User: How can a minibinder grip a site that combines greasy helix surfaces with a strand edge offering backbone hydrogen bonds? The target is an HIT domain-containing protein from unclassified Thermoplasmatales.

Target sequence: MDPQCSICNGNADDEFKRVEVWKNMLWRITISTYRMVEGFCYLEPVRHIPSITDLDGEEANEFGAILARTSSALKTVMHAKLVYIYIFGDHIPHLHVHLAPHKDGDIYTNDVIRHDAKMDESVYSRDRIKPLIEELRRAIHE

Starting binder: QEPGYRLYVRLPDTGEIIPVDPEQLKKAPDPDFLIINMREEDANPDALNFAANLIKSAARANGADDIEIFIMIGDDGDPEFF

Backbone model:
């Protein structure tokens, strides 16, 4: 646990307008409420693991399974054609995996990879995001 | 049996995306992107653990900050549209 890490201390959820949809002892999944892509999620280890090359132990053993489960849930809930899973080093040295569903006609290709986080609550109203979170929680749990 | 995934790398000098196999990845032409494309039915936990091991190998060989990693799960789309 690193108290200066915004992911470890929980400040990232407020900073990036994310809501937790699933967590166990090893992994945590949050969904963004302000991104241009509906269903944009983050997958992060609970332990402070700085990068993909530091991933070891029980977290590494479960990584493939949690990726499969998360991507399958996103594809079902969002009726997505593709799920993009995206990892790079960036400003926060705590491993975070981006998952973005892609549907025909709803998402332009130039926005999915070049992640420009913008505050746009018009993509998610409170009435739309709450049922989505509940549906995603049920799908990931299974 | 055919593998349930396809690998590509992007070459930084040209932006070219070329198909590779795991042995070619270890010999590295210094890529800046690793792309792993899978059909939905092939993206099971064992396949994704294997992909994670490819990702770790590529990140160790190139530096974790120097290579970006992208997995596409779904249709057999052409990765050049990025």
């Amino acid at each position: 646990m690193d108290p200066q890490c915004s992911i470890c201390n929980g400040n990232a959820d407020d900073e990036f307008k994310r809501v937790e949809v699933w967590k166990n002892m090893l992994w945590r999944i949050t969904i963004s409420t302000y991104r241009m892509v509906e269903g944009f999620c983050y997958l992060e280890p609970v332990r402070h693991i700085p990068s993909i090359t530091d991933l070891d132990g029980e977290e590494a053993n479960e990584f493939g399974a949690i990726l499969a489960r998360t991507s399958s849930a996103l594809k079902t809930v969002m009726h997505a054609k593709l799920v993009y899973i995206y990892i790079f080093g960036d400003h926060i040295p705590h491993l975070h995996v981006h998952l973005a569903p892609h549907k025909d006609g709803d998402i332009y290709t130039n926005d999915v990879i070049r992640h420009d986080a913008k505050m746009d609550e018009s993509v998610y109203s409170r009435d739309r995001i709450k049922p989505l979170i509940e549906e995603l929680r049920r799908a990931i749990h299974e | 049996q055919e593998p349930g995934y396809r690998l590509y790398v992007r070459l930084p000098d040209t932006g070219e995306i070329i198909p590779v196999d795991p042995e070619q990845l270890k010999k590295a032409p210094d890529p800046d992107f690793l792309i792993i494309n899978m059909r939905e039915e092939d993206a099971n936990p064992d396949a994704l653990n294997f992909a994670a091991n490819l990702i770790k190998s590529a990140a160790r060989a190139n530096g974790a900050d120097d290579i970006e990693i992208f997995i596409m799960i779904g249709d057999d789309g052409d990765p050049e549209f990025f």

Reply: It needs both nonpolar fit and polar pairing. The starting binder lays a helix against the target's helices and pairs a strand with target V83, I85 and I87. All structures and binding effects here are computed, not measured.

User: The first design swaps binder residues A64->L + E68->D + F70->Q. Loop residue A64 grazes target S51 and T53; on the strand, E68 rests on target F88, and F70 on target Y84, Y86 and I113. What happens?

Reply: The predicted effect is positive, making this the reference. D68 keeps target F88 and hydrogen-bonds to the target G89 backbone, Q70 keeps both tyrosines, and L64 makes only light contact. The shorter acid may position that bond better, though no swap is isolated.

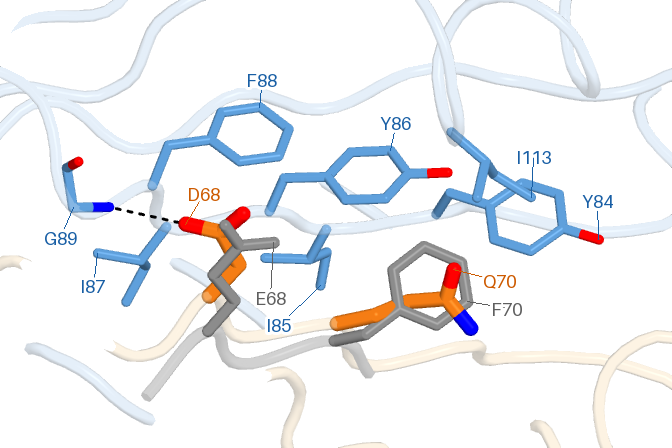
F70->Q and E68->D near target Y84, Y86, F88 and G89, with old side chains gray, new ones orange and target residues blue. These views use one predicted model apiece and draw its polar contacts as dashes; some don't hold up in repeat predictions, and the text doesn't count them.

User: What about Q70->K + M72->V + F82->V? Q70 meets those tyrosines, strand residue M72 meets target L82 and Y84, and loop residue F82 meets target Y84.

Reply: This is predicted to be neutral, so the reference stands. V72 keeps both partners, but K70 retains only target Y86 and V82 merely brushes the target. These positions seem tolerant, unless the effects cancel.

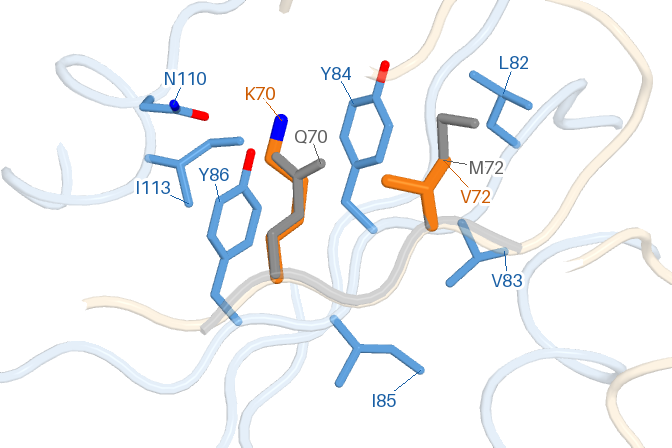
Q70->K and M72->V beside target L82, Y84 and Y86.

User: Consider E40->M + R60->K + I67->E. Loop residue E40 forms a salt bridge with target K75, helical R60 hydrogen-bonds to the target T53 backbone, and loop residue I67 skims target G89.

Reply: Affinity is expected to fall sharply. M40 still touches target K75 but has no charge to pair, K60 loses the hydrogen bond, and E67 stays peripheral. The lost polar links are plausible causes.

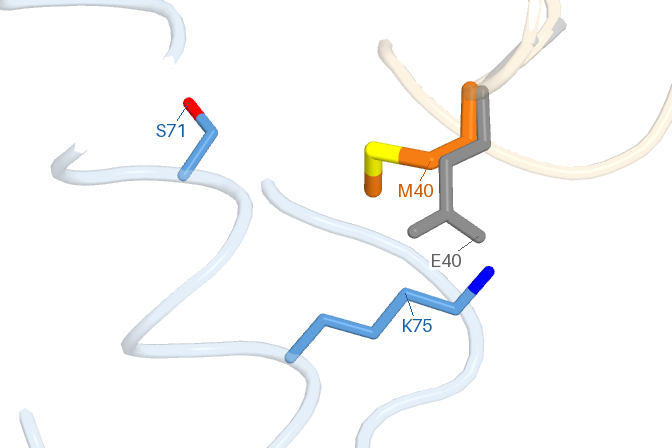
E40->M with target S71 and K75.

User: And P45->V + K56->A + I69->Y? In the helix, P45 sits on target A65 and A68, while K56 touches target I52 and bonds to the target L55 backbone. Strand residue I69 pairs with and leans on target I87.

Reply: These are predicted to be strongly deleterious. No reliable complex emerges, so new contacts are unknown. Alanine cannot supply lysine's side-chain bond, and tyrosine may crowd the strand.

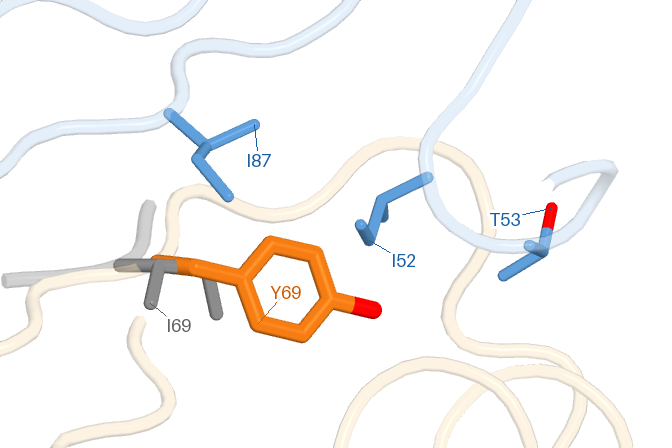
I69->Y with target I52, T53 and I87.

User: How does F33->V + P45->L + D65->I fare? F33, on another strand, brushes target F88; P45 covers the two alanines; loop residue D65 grazes target G89 and D90.

Reply: The predicted effect is strongly negative. V33 and I65 find no lasting partner, L45 keeps only target A65, and binder K56 slips off target I52. Proline's compact ring may fit this surface better.

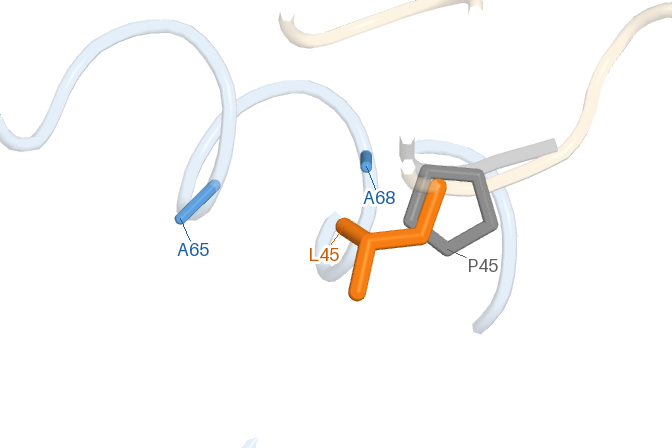
P45->L by target A65 and A68, with the old binder overlaid on the new pose.

User: Take P45->I + K56->W + D75->K. P45 and K56 contact the target's helical region as before; loop residue D75 lightly touches target K75, K81 and L82.

Reply: A large loss of affinity is expected, and the binding mode is unresolved. The new lysine could repel the target's lysines, while tryptophan may be too bulky.

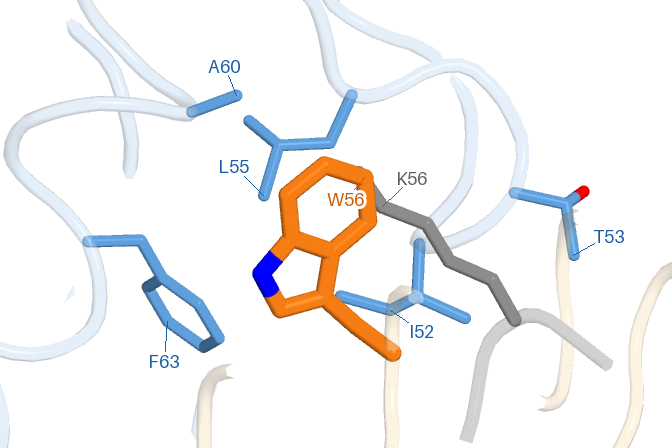
K56->W near target I52, L55 and F63.

User: What of I55->D + K56->R + E80->G? Helical I55 and K56 both rest on target I52, with K56 also bonding to target L55. Loop residue E80 has no consistent partner.

Reply: They are predicted to be highly deleterious. R56 preserves the bond and adds target T53, and G80 grazes target Y84, but D55 nearly leaves target I52. Replacing a hydrophobic contact with a charge is the likeliest cost.

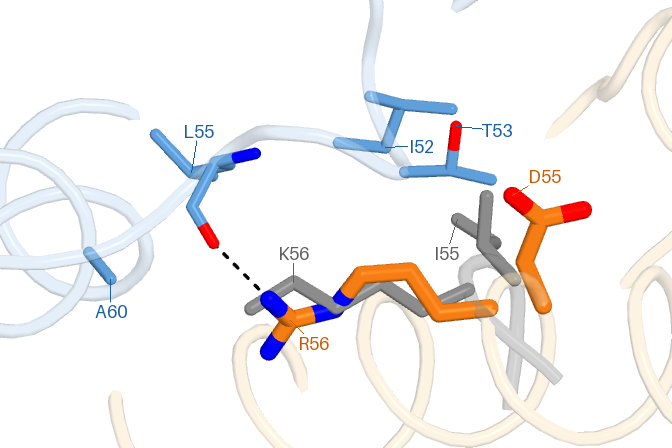
K56->R and I55->D around target I52, T53 and L55.

User: Suppose we take P45->H + I71->V + G74->I. P45 lies on the alanines, strand residue I71 pairs with and covers target I85, and loop residue G74 skims target K81 and L82.

Reply: That is expected to reduce affinity greatly, with no trustworthy placement. Histidine may fit poorly, valine offers less nonpolar surface, and isoleucine restricts the loop.

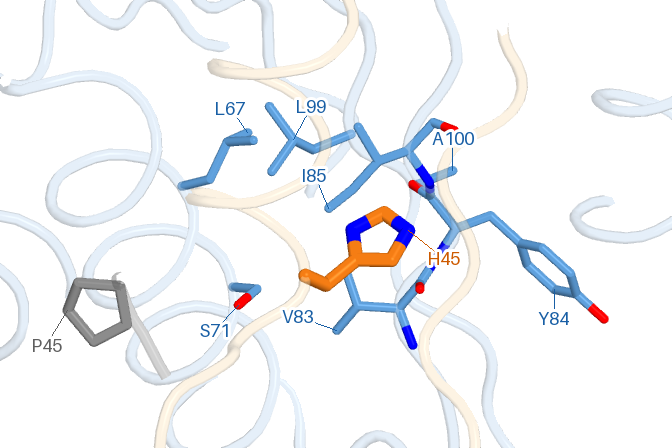
P45->H, with the variant overlaid on the earlier pose and target L67, S71, V83 and I85 drawn.

User: How about I55->F + Q70->W + I71->Y? The old residues touch target I52, the two tyrosines and target I85, respectively.

Reply: The predicted effect is very negative, and the docking is uncertain. Several large rings together may overfill the interface.

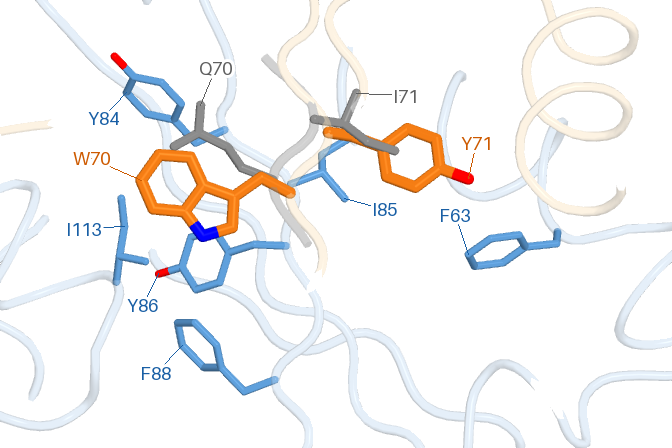
Q70->W and I71->Y near target F63, Y84, I85 and Y86.

User: Next comes P45->Y + N49->V + D68->I. P45 meets the alanines, helical N49 bonds to the backbone of target N61 and G64, and D68 touches target F88 and bonds to target G89.

Reply: This is predicted to be severely deleterious, leaving no dependable model of the complex. Neither valine nor isoleucine can make those side-chain hydrogen bonds, which may contribute.

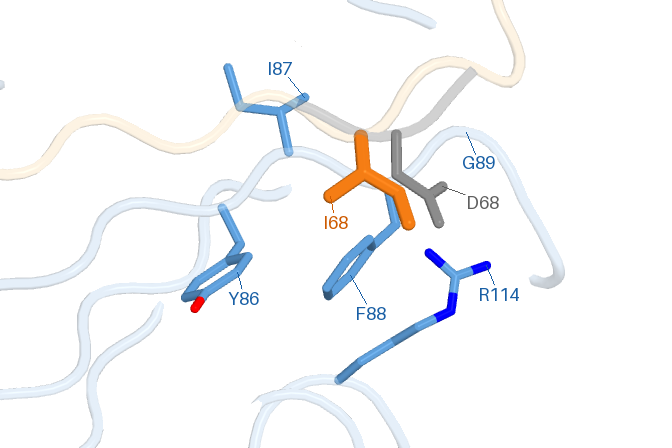
D68->I with target F88, G89 and R114.

User: What does F33->Y + A43->T + I67->Y do? F33, loop residue A43 and I67 only brush target F88, A68 and G89, respectively.

Reply: Expect a steep drop in predicted affinity. The binder has no convincing placement, and such light original contacts do not explain why.

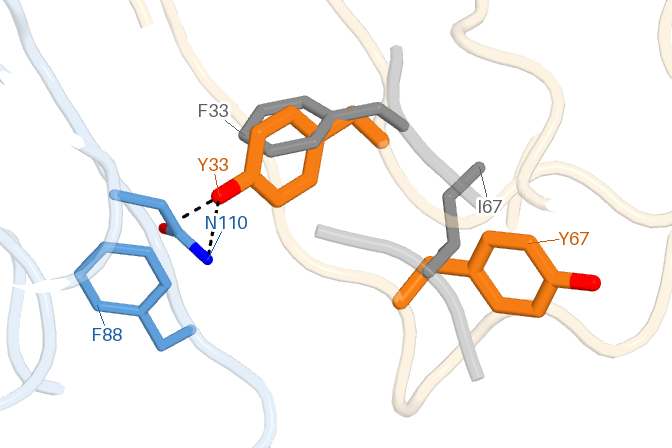
F33->Y and I67->Y with target F88 and N110.

User: And Q70->R + G74->N + E80->Q? Q70 lies against the tyrosines, G74 skims target K81 and L82, and E80 has no regular contact.

Reply: The predicted effect is markedly negative. Yet R70 gains hydrogen bonds to target Y86 and N110, and N74 displaces binder M72 as the contact for target L82; Q80 stays free. The loop may need glycine's flexibility, but the contacts leave the cause unclear.

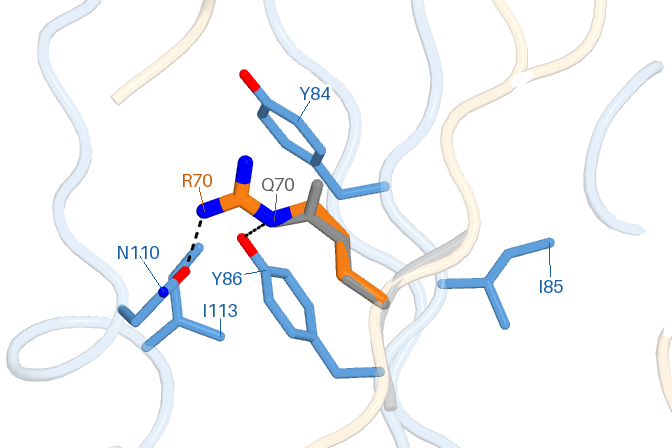
Q70->R beside target Y84, Y86 and N110.

User: Consider E2->P + L48->M + D75->E. E2 sits in a loop without a target partner, helical L48 nestles against target G64, L67 and A68, and D75 grazes target K75, K81 and L82.

Reply: This is expected to reduce affinity. Each new residue matches its predecessor's contacts, but binder I73 loses its packing against target I85. Methionine may subtly disturb that neighboring fit.

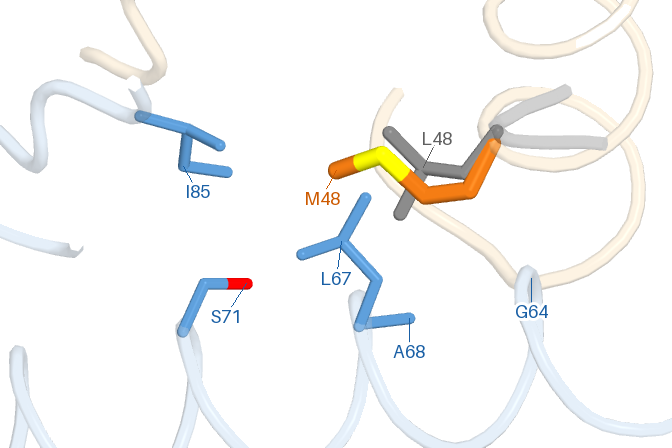
L48->M among target G64, L67, A68 and I85.

User: What about E40->R + A43->V + I67->P? E40 pairs with target K75, while A43 and I67 lightly touch target A68 and G89.

Reply: The combination is predicted to be strongly deleterious. V43 settles on target A68 and P67 on target I52, but R40 brings positive charge close to target K75. Repulsion in place of a salt bridge probably contributes.

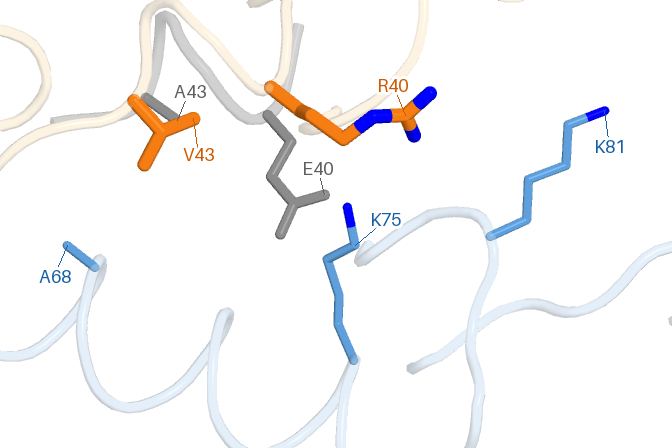
E40->R and A43->V near target A68, K75 and K81.

User: How does P45->Y + L64->Y + I73->V go? P45 covers the alanines, L64 skims target S51, T53 and G89, and strand residue I73 pairs with target V83 and touches target I85.

Reply: Predicted affinity falls substantially, with no credible bound arrangement. The tyrosines may be too large, or valine too short.

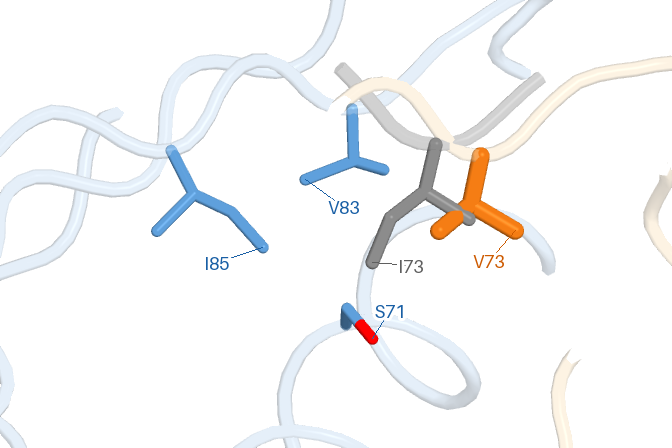
I73->V with target S71, V83 and I85.

User: Take I69->L + G74->S + E80->A. I69 pairs with and leans on target I87, G74 grazes target K81 and L82, and E80 is unengaged.

Reply: The predicted effect is sharply negative. Still, L69 keeps both interactions, S74 meets target L82, and A80 makes a backbone hydrogen bond with target Y84. Contacts do not explain the loss; leucine's weaker strand preference or the missing glycine might.

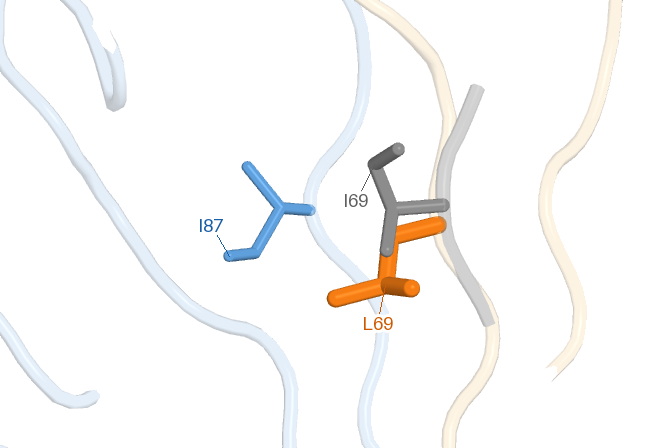
I69->L beside target I87.

User: And E40->D + L64->I + E80->L? E40 bridges to target K75, L64 skims target S51, T53 and G89, and E80 lacks a partner.

Reply: These are predicted to be beneficial, giving a new reference. D40 keeps the salt bridge, I64 sits firmly against target T53, and L80 brushes target Y84. Better loop packing with the charge pair intact may explain it, though credit cannot be assigned.

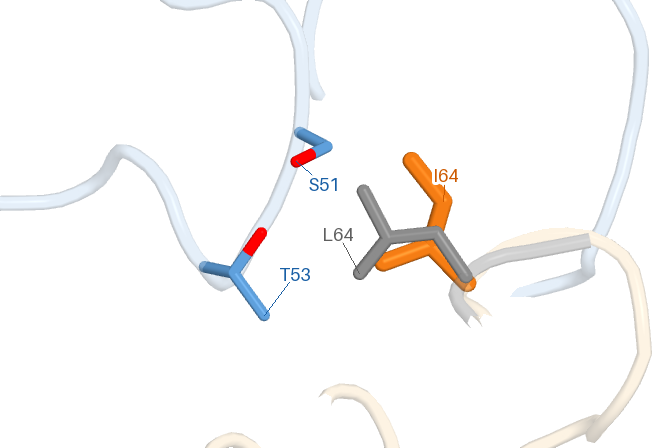
L64->I with target S51 and T53.

User: Which design is best overall?

Reply: That one, carrying A64->I + E68->D + F70->Q + E40->D + E80->L relative to the start. Its interface is confidently modelled and its predicted binding is far better.

Final binder: QEPGYRLYVRLPDTGEIIPVDPEQLKKAPDPDFLIINMRDEDANPDALNFAANLIKSAARANGIDDIDIQIMIGDDGDPLFF

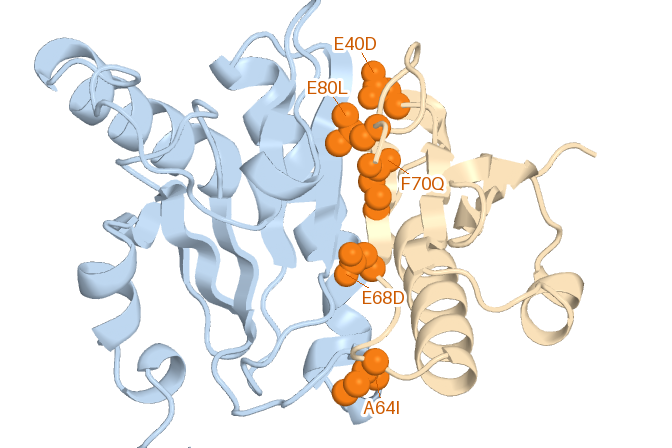
The final complex, with the target pale blue, the binder pale orange and side chains differing from the start as orange spheres.

User: So what does this target want?

Reply: The predictions favor a paired strand with binder I69, I71 and I73 against target I87 and I85. They also favor a snug helix: binder P45 and L48 around target A68, A52 on target F63, and I55 on target I52, with N49 and K56 bonding to the target backbone.

Around that core, they favor an acid at binder 40 for target K75, isoleucine at 64 for target T53, and aspartate at 68, which in the final model bonds to target G89 and forms a salt bridge with target R114. Binder 70 need not be aromatic.

They disfavor positive charge near target K75, charge at binder 55, bulky rings in the core, and replacing binder P45, I67 or G74. Because swaps always come in groups, these preferences remain inferences.